The binder, an antibody Fv, covers a patch of strands and loops on the biotin-binding subunit of carboxyl transferase from Fervidicoccus fontis. A methionine–lysine–methionine stretch lies in the middle, with isoleucines and a proline nearby and charged residues around the edge.

Target sequence: MVVVTSKVPGKIVDILVKDGDEVKKNQVLLKIESMKMIIETRSPKDGKVEKIFVSKGDFVQKDKPLLEIS

Starting design: VH: QVQLVQSGAEVKKPGASVKVSCKASGYTSTDASINWVRQAPGQGLEWMGWISGYNGKTNYAQKVQGRVTMTADTSTSTAYMDLRSLRSDDTAVYYCARAGQVDDDEYIFALHVWGQGTTVTVSS VL: DIVMTQTPLSLSVTPGQPASISCKSSQSLYNEFFPNLLYWYLQKPGQPPQLLIYEVSNRASGVPDRFSGSGSGTDFTLKISRVEAEDVGIYYCMQASDAHDTFGQGTKVEIK

Predicted starting complex, target first:
């Protein structure tokens, strides 16, 4: 079980997965608009999305929990 | 690891143009930006602008606004900096540098990978 | 553009002695949601610049712990606790807090 956290403060602009989805290492899970960049949040491992803590449009701070991968 | 390899040295006359290439090898990401930084002989670093790997958006330093065009070719992982209407004070080493995520990456906004530099000499 | 001003522009240091470099920004780098996006680079003779410190105080991978950064707002400092021969070169601060990145003028560090 791994909790994926935000590396940057910013606005969630896209969530590309749903609860229950199977994901592969480096698969893009969501995107954060941070100042002058769109930052892709990628899965750290193969696994399954257990829970998504955020919604499109949310502002997140650095280290905010985004989702869990099992 | 990501490496940036730049095109070779150029000698130009005033009024000409130069186009420097910067090819990324290894991992590259669409969320990265390629920055161009130049250094005149004996002088400090001068940021010229960046191009987004995500959407191709550019932002140029005021001093070169109107004379520079930065482009990228995603199919070849190559960024270009085209500087026009060259003057003798454009003589410099031109670096490309990457910002953006990497695997263990706390460096997202840092210029953490640099090309080897391209010497451009503008002389009569 | 945010102007970054380094002092001194040149340092001559006895080996093993400390060095300190100041970097001041023309406006605060504070942002409600971001850390101060202030970076230090070292350009060794004949080489491209290399990242030394990111986000004020964090050492990049492989950077010895004799290097430390501090500061906030407009005032930032790079310290070298014991200068070694391999530390010679030109040190630059850079801000990335707005659309245009800007560098300080550079500080040349040499051994006397």
């Amino acid at each position: 079980m791994v909790v994926v956290t935000s590396k940057v403060p910013g606005k969630i602009v896209d969530i590309l997965v749903k609860d229950g989805d199977e994901v592969k290492k480096n698969q893009v899970l969501l995107k954060i608009e941070s100042m002058k960049m769109i930052i892709e949040t990628r899965s750290p491992k193969d696994g399954k999305v257990e829970k998504i803590f955020v919604s499109k449009g949310d502002f997140v701070q650095k280290d905010k929990p985004l989702l869990e991968i099992s | 690891q990501v490496q940036l390899v730049q095109s070779g040295a150029e000698v130009k006359k005033p009024g000409a143009s130069v186009k420097v290439s910067c090819k990324a090898s290894g991992y590259t990401s669409t969320d990265a930006s390629i920055n161009w930084v130049r250094q005149a002989p004996g002088q400090g670093l001068e940021w010229m602008g960046w191009i987004s790997g995500y959407n191709g958006k550019t932002n140029y330093a005021q001093k070169v606004q109107g004379r520079v065009t930065m482009t990228a070719d995603t199919s070849t992982s190559t960024a270009y900096m085209d500087l026009r209407s060259l003057r003798s004070d454009d003589t410099a080493v031109y670096y490309c540098a990457r910002a953006g995520q990497v695997d263990d990456d706390e460096y997202i906004f840092a210029l953490h990978v640099w090309g080897q530099g391209t010497t451009v000499t503008v002389s009569s | 553009d945010i102007v970054m001003t380094q002092t001194p522009l040149s340092l001559s240091v006895t080996p093993g002695q400390p060095a300190s470099i100041s970097c001041k920004s023309s406006q605060s780098l504070y942002n409600e949601f971001f850390p101060n996006l202030l970076y230090w680079y070292l350009q060794k003779p004949g080489q491209p610049p290399q990242l030394l410190i990111y986000e004020v105080s964090n050492r990049a991978s492989g950077v010895p712990d004799r290097f430390s950064g501090s500061g906030s707002g407009t005032d930032f400092t790079l310290k070298i606790s014991r200068v070694e021969a391999e530390d010679v070169g030109i040190y630059y601060c850079m801000q990335a807090s707005d659309a245009h990145d800007t560098f300080g003028q550079g500080t040349k560090v040499e051994i006397k």

All structures and outcomes here are computed predictions, not measurements. Numbering is sequential along each chain. Binder residues are marked heavy or light, and unmarked residues belong to the target.

At the start, heavy W50 and light D101 meet the target's K36, the heavy loops cover M37 through E40, and light CDR-L1 lies over P9, M35 and F59. Each variant is compared with the working design, the best one so far.

## Heavy A32→Y

Heavy A32, in CDR-H1, has no steady target contact. Swapping it for tyrosine is predicted to leave the interaction about the same, so the swap is not kept. The ring only grazes M37, while heavy Q101 loses its contacts with I39 and the E40 backbone.

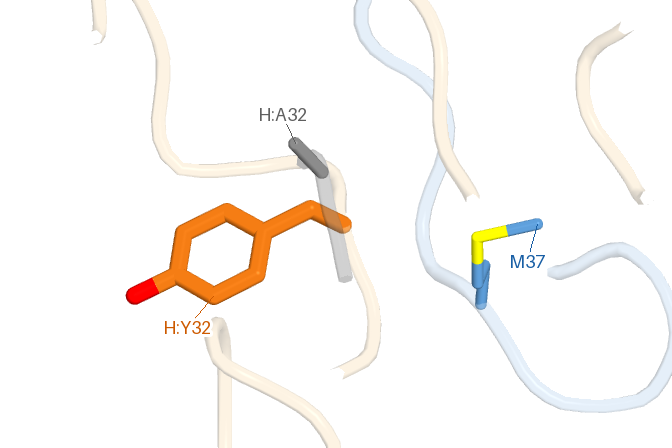
Heavy A32→Y beside M37, with the old side chain gray, the new one orange and the target blue. Throughout, dashed lines are the polar contacts of just the one model drawn; the description keeps to bonds found in a majority of the models.

## Heavy Y54→I

Heavy Y54, in CDR-H2, rests on I38. The predicted effect of isoleucine here is neutral, and tyrosine stays. Isoleucine still meets I38, suggesting that another sizeable hydrophobic side chain can serve, though heavy Q101 again lets go of I39 and E40.

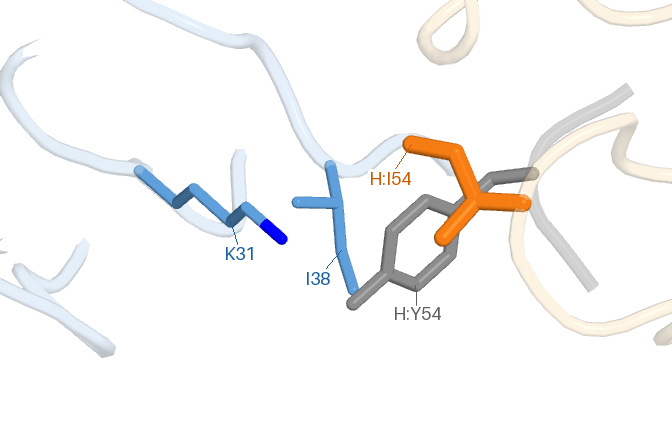
Heavy Y54→I with target K31 and I38.

## Heavy D31→L, A99→T and F109→Y; light L37→I

Heavy D31 lies against I38, close to the like-charged E40. In CDR-H3, heavy A99 grazes M37 and heavy F109 covers S34 and M37, while light L37 rests on M35. Together the swaps make a stronger predicted binder, which becomes the working design.

The pose shifts. Heavy T99 packs against M37, and heavy Y109 covers M35 and K36, hydrogen-bonding to the lysine. Heavy L31 has no steady contact, and light I37 only brushes M35. Heavy S33 gains K36 and heavy Y107 gains V8 and I39, while heavy Q101 and I108 leave I39 and the bond to the E40 backbone goes. Less charge repulsion and a closer central fit may both help, but no swap can be credited alone.

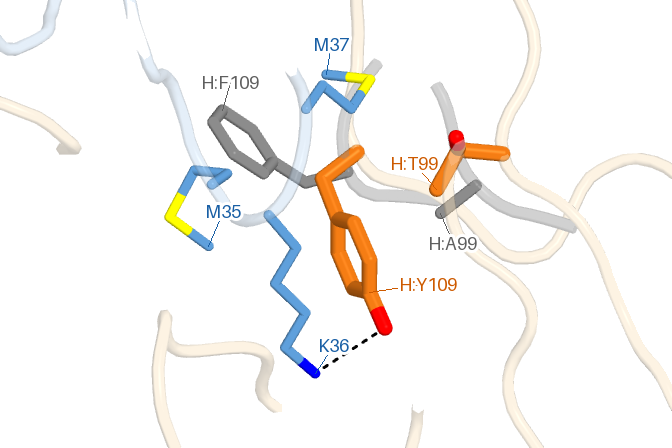
Heavy F109→Y and A99→T with target M35, K36 and M37, the old binder laid onto the new pose.

## Heavy W50→F and I108→V; light F34→L and I37→L

Heavy W50 lies against K36, and light F34 covers P9, S34 and M35. Heavy I108 and light I37 just reach M37 and M35, respectively. These swaps weaken the predicted interaction and are dropped. The variant cannot be placed reliably, so its contacts are unknown, but shrinking two aromatic side chains is a plausible cost.

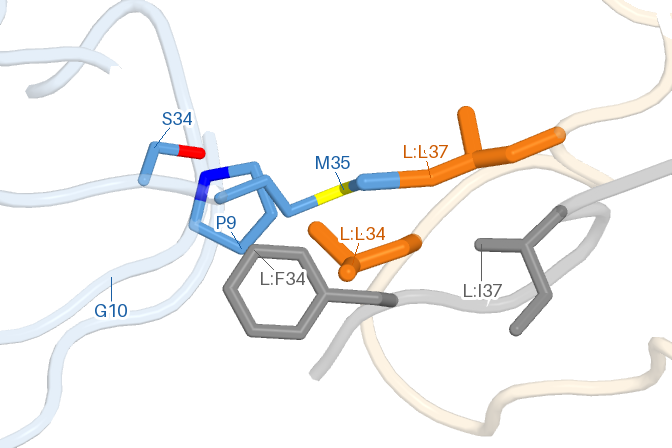
Light F34→L and I37→L with target P9, G10, S34 and M35.

## Light A96→D

Light A96, in CDR-L3, skims M35. The swap's effect on predicted binding is neutral, and alanine stays. Aspartate makes fuller contact with M35, but placing a charge against a nonpolar side chain may cancel the benefit.

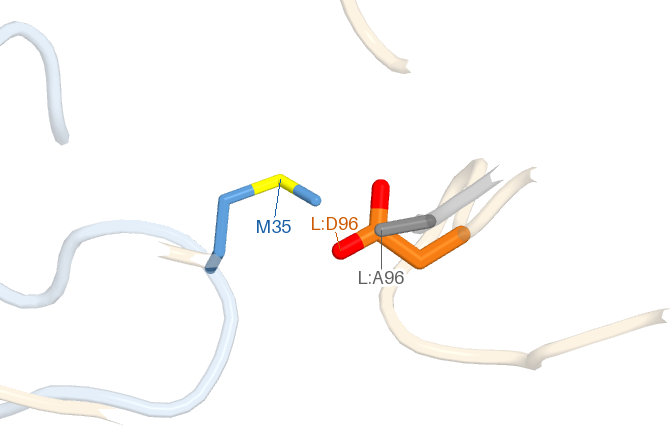
Light A96→D beside target M35.

## Light F34→T

Light F34, in CDR-L1, spreads its ring across P9, S34 and M35. Threonine leaves the design a weaker predicted binder and is not kept. No dependable pose emerges. A short, polar side chain probably cannot span the proline and methionine as the ring does.

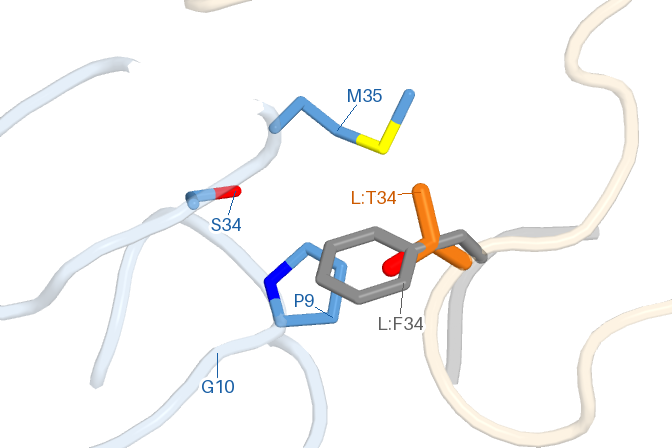
Light F34→T with target P9, G10, S34 and M35.

## Heavy D105→W and Y109→W; light S97→R and A99→G

Heavy D105 forms a salt bridge with K7, and heavy Y109 holds M35 and K36. Light S97 brushes those two residues, and light A99 only K36. The combination is predicted to weaken the interaction and is set aside.

Heavy W105 merely grazes K7. Heavy W109 keeps M35 and bonds to the S34 backbone, but loses K36. Light R97 finds no steady partner, and light G99 skims M35 and K36. Heavy A32 and I108 gain packing, while heavy Y107 leaves V8 and I39 and light F34 leaves S34. The lost bonds to both lysines may contribute, though no swap is isolated.

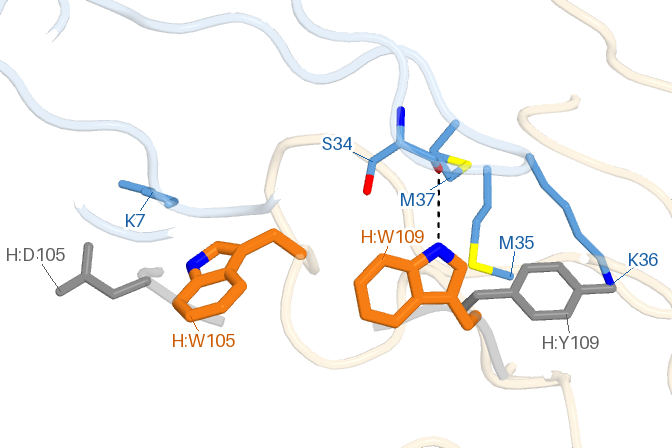
Heavy Y109→W and D105→W with target K7 and S34 through M37.

## Heavy S52→L

Heavy S52, in CDR-H2, makes no lasting target contact. The effect of leucine on predicted binding is favorable, and it joins the working design. It settles against M37 and I38, while heavy L31 now meets I38 and E40 and forms a backbone-to-backbone hydrogen bond with I38. Leucine seems to fill a hydrophobic gap and help seat CDR-H1 along the target strand.

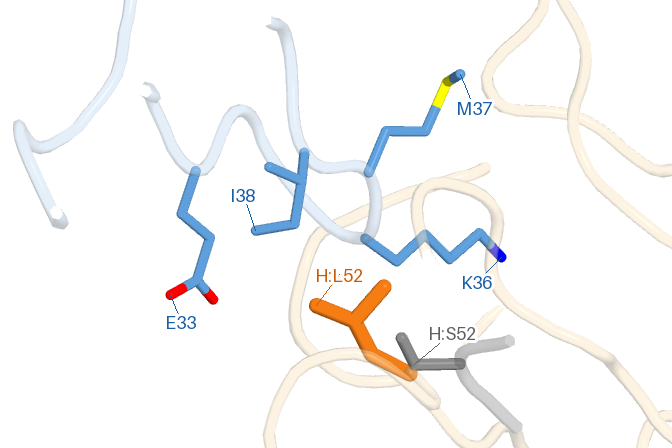
Heavy S52→L with target E33, K36, M37 and I38.

## Heavy L52→Y and H112→D; light D98→E and D101→S

Heavy L52 sits on M37 and I38, and heavy H112 has no steady contact. Light D98 grazes M35, and light D101 forms a salt bridge with K36. The swaps leave a far weaker predicted binder and are discarded. With no reliable pose, crowding at heavy position 52 and loss of the salt bridge are only likely causes.

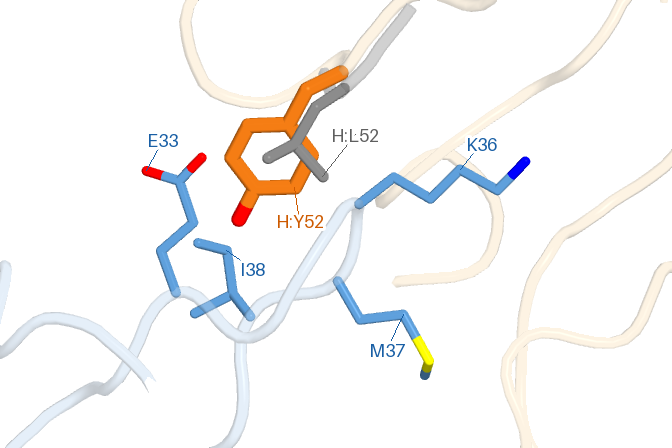
Heavy L52→Y with target E33, K36, M37 and I38, the variant laid onto the earlier pose.

## Heavy L31→I, S33→L, L52→I and K57→G

Heavy L31 and S33 pair their backbones with I38 and K36, and the serine makes a further bond to the K36 backbone. Heavy L52 covers M37 and I38, and heavy K57 forms a salt bridge with E33. These swaps greatly weaken the modelled interaction and are dropped. The pose is uncertain, but the changes remove a hydroxyl and a charge partner and may disturb the strand pairing.

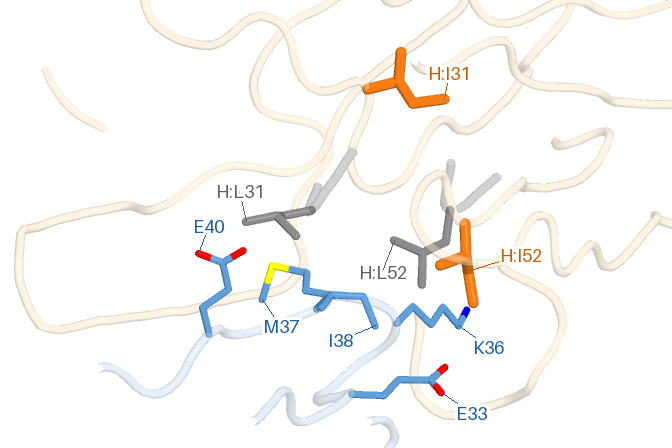
Heavy L52→I and L31→I with target E33, K36, M37, I38 and E40.

## Heavy Q101→S

Heavy Q101, in CDR-H3, has no steady target contact at this stage. The predicted effect of serine is detrimental, so glutamine stays. Serine brushes M37, but heavy D105 loses its packing against K7, and heavy Y107 comes off V8 and M37. Glutamine may help hold the loop in shape.

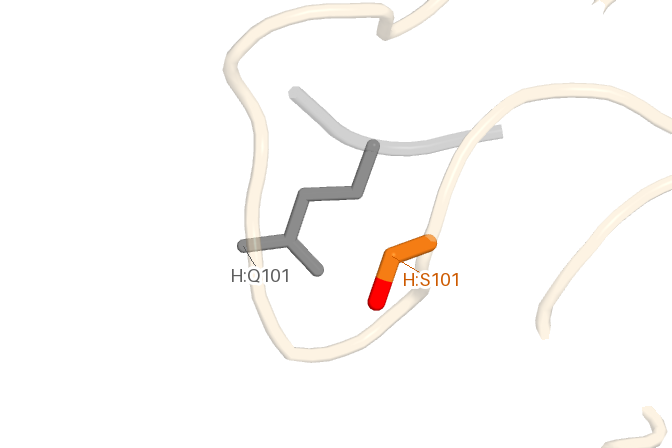
Heavy Q101→S, with no target residue near enough to draw.

## Heavy Y107→S

Heavy Y107 reaches from CDR-H3 across V8, M37 and I39. Serine makes a weaker predicted binder and is not kept. It has no steady contact, and packing is also lost between heavy D105 and K7 and between heavy Y109 and M37. Heavy N35 and I108 gain contact with K36 and M37, apparently too little to replace a ring on this hydrophobic patch.

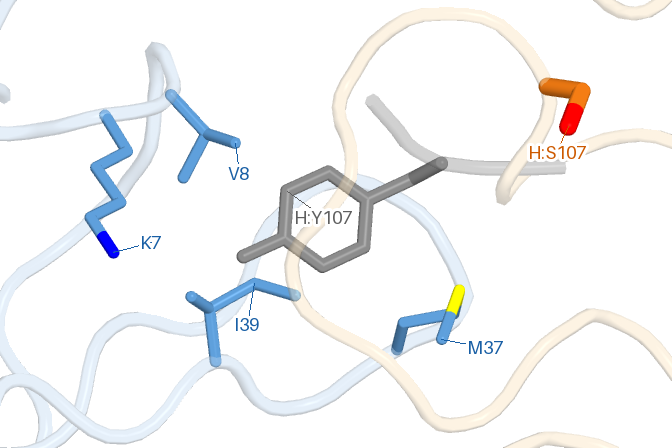
Heavy Y107→S with target K7, V8, M37 and I39.

## Heavy Y54→G

Heavy Y54 now lies against K31 and I38. Glycine is predicted to weaken the interaction sharply and is rejected. Both contacts vanish, as does the packing of heavy D105 against K7. Since isoleucine is tolerated in the starting design, the likely problem is lost bulk, perhaps with a looser loop.

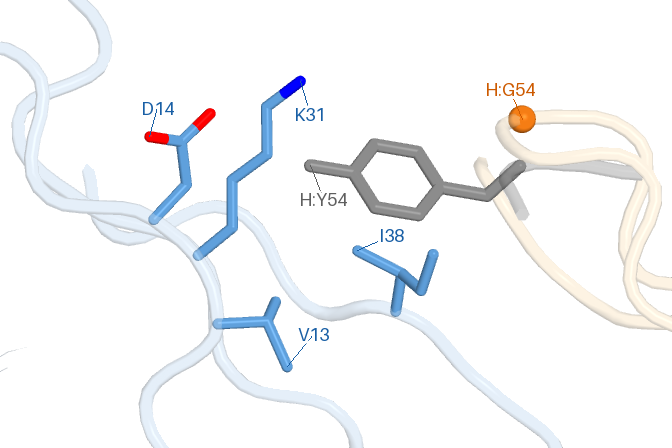
Heavy Y54→G with target V13, D14, K31 and I38.

## Heavy S33→I, N35→V and L52→W; light F34→Y

Heavy S33 and N35 both hydrogen-bond to K36. Heavy L52 covers M37 and I38, and light F34 covers P9 and M35. The effect on predicted binding is strongly detrimental, and the working design stands. No trustworthy pose results. Removing polar partners of K36 while adding bulk nearby could explain this, but the causes cannot be separated.

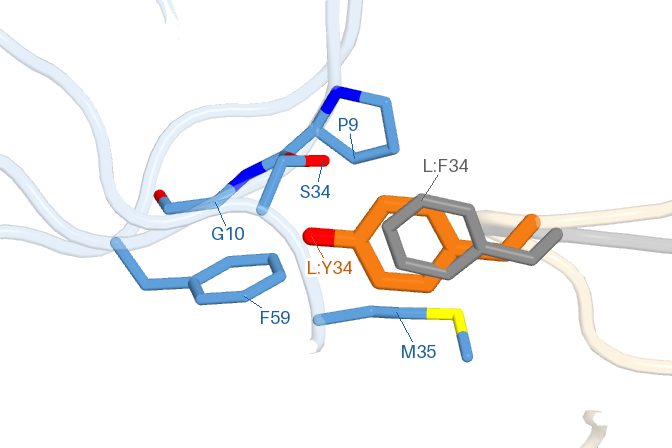
Light F34→Y with target P9, G10, S34, M35 and F59, the variant laid onto the earlier pose.

## Heavy A32→Y in the current background

Heavy A32 now lightly touches K36. Tyrosine leaves the design a stronger predicted binder and is carried forward. Its ring packs against M37, which it only grazes when placed in the starting design. The intervening swaps have probably brought CDR-H1 into a position where the ring is useful.

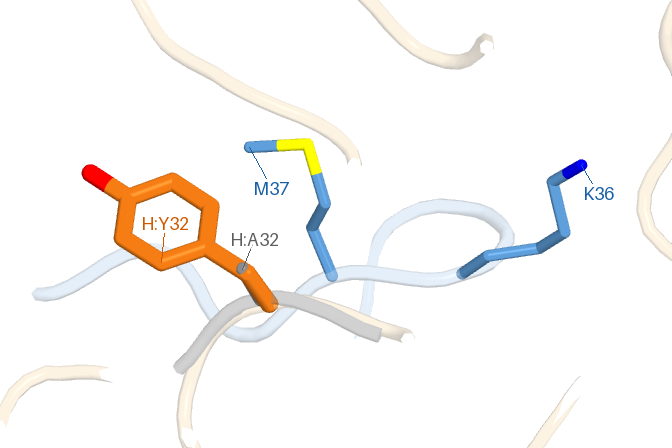
Heavy A32→Y with target K36 and M37.

## Heavy L52→F

In the new working design, heavy L52 rests on I38. Phenylalanine greatly weakens the predicted interaction, so leucine stays. The ring touches E33, K36, M37 and I38, but heavy N35 loses its hydrogen bond to K36. The wider contact may reflect crowding that disturbs the fit around the lysine.

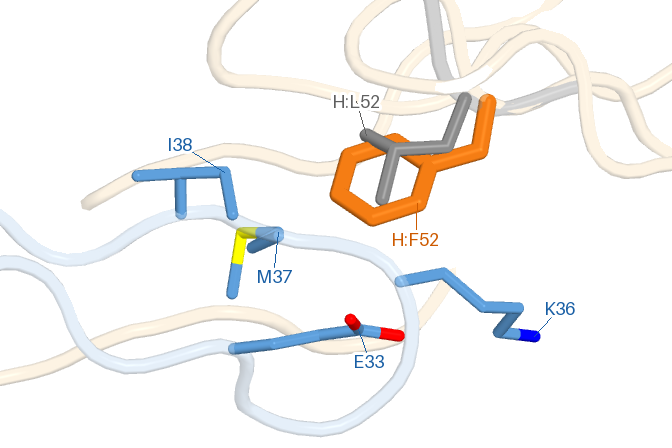
Heavy L52→F with target E33, K36, M37 and I38.

## Heavy Q101→S in the current background

Heavy Q101 still has no steady partner on the target. The predicted effect of serine is again detrimental, and it is dropped. Serine makes no steady contact either, and heavy Y54 loses V13. The contacts explain little here, so an indirect effect on loop shape remains a guess.

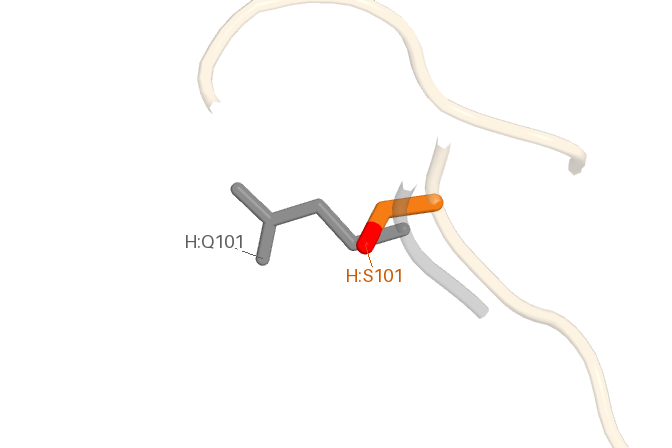
Heavy Q101→S, with no target residue within drawing range.

## Heavy L31→I

Heavy L31 lies against I38 and E40 and bonds to the I38 backbone. Isoleucine leaves a weaker predicted binder and is not kept. All those contacts persist, and heavy L52 even regains M37, so contacts do not explain the loss. Branching closer to the backbone may suit this loop less well.

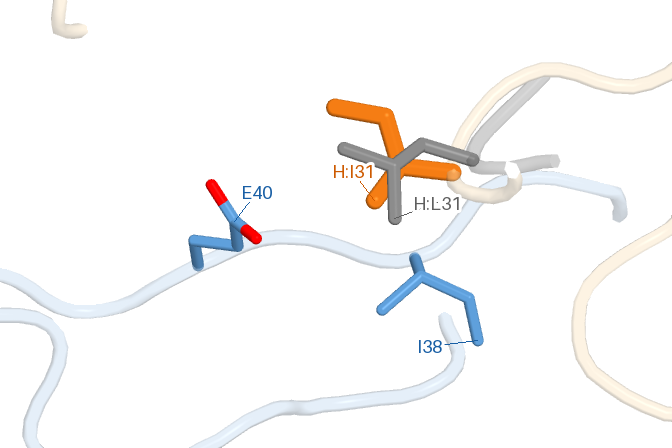
Heavy L31→I with target I38 and E40.

## The resulting design

The best design overall comes from the second heavy A32→Y variant. It carries heavy D31→L, A32→Y, S52→L, A99→T and F109→Y, plus light L37→I. It is predicted to bind far better than the starting design, with moderate confidence in the modelled interface.

Final design: VH: QVQLVQSGAEVKKPGASVKVSCKASGYTSTLYSINWVRQAPGQGLEWMGWILGYNGKTNYAQKVQGRVTMTADTSTSTAYMDLRSLRSDDTAVYYCARTGQVDDDEYIYALHVWGQGTTVTVSS VL: DIVMTQTPLSLSVTPGQPASISCKSSQSLYNEFFPNILYWYLQKPGQPPQLLIYEVSNRASGVPDRFSGSGSGTDFTLKISRVEAEDVGIYYCMQASDAHDTFGQGTKVEIK

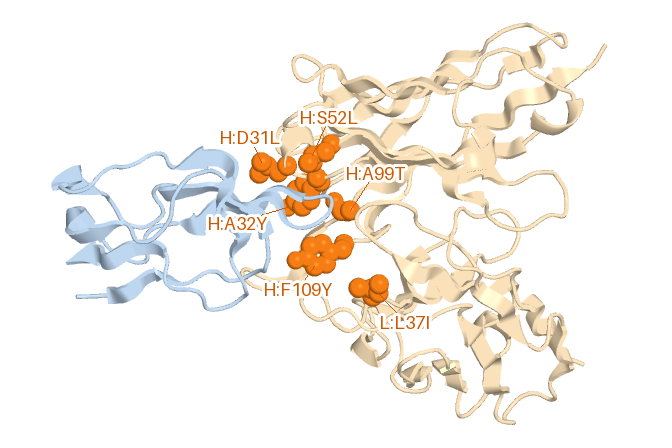
The final complex, with the target pale blue, the binder pale orange and side chains that differ from the start as orange spheres.

## What this target wants

The predictions favor a binder that gives K36 polar partners and covers its hydrophobic neighbors. Light D101 supplies a negative charge, heavy N35 a hydrogen bond and heavy W50 an aromatic wall, while the small heavy S33 bonds to the lysine's backbone. At the edges, heavy K57 and D105 pair with E33 and K7. These positions change only in combination, so their individual importance is inferred.

Along M37 to I39, the predictions favor leucine at heavy 31 and 52, tyrosine at heavy 32 and 107, and a substantial side chain at heavy 54. The aromatic heavy Y109 and light F33 and F34 cover the side formed by M35, P9 and F59.

They disfavor trimming heavy Y54, heavy Y107 or light F34 to small residues, putting a ring at heavy 52, and combinations that strip K36 of its polar partners. Heavy Q101 is also worth keeping, even without a steady target contact. More contact does not always improve predicted binding, and a neutral swap can be worth retrying once the pose has moved.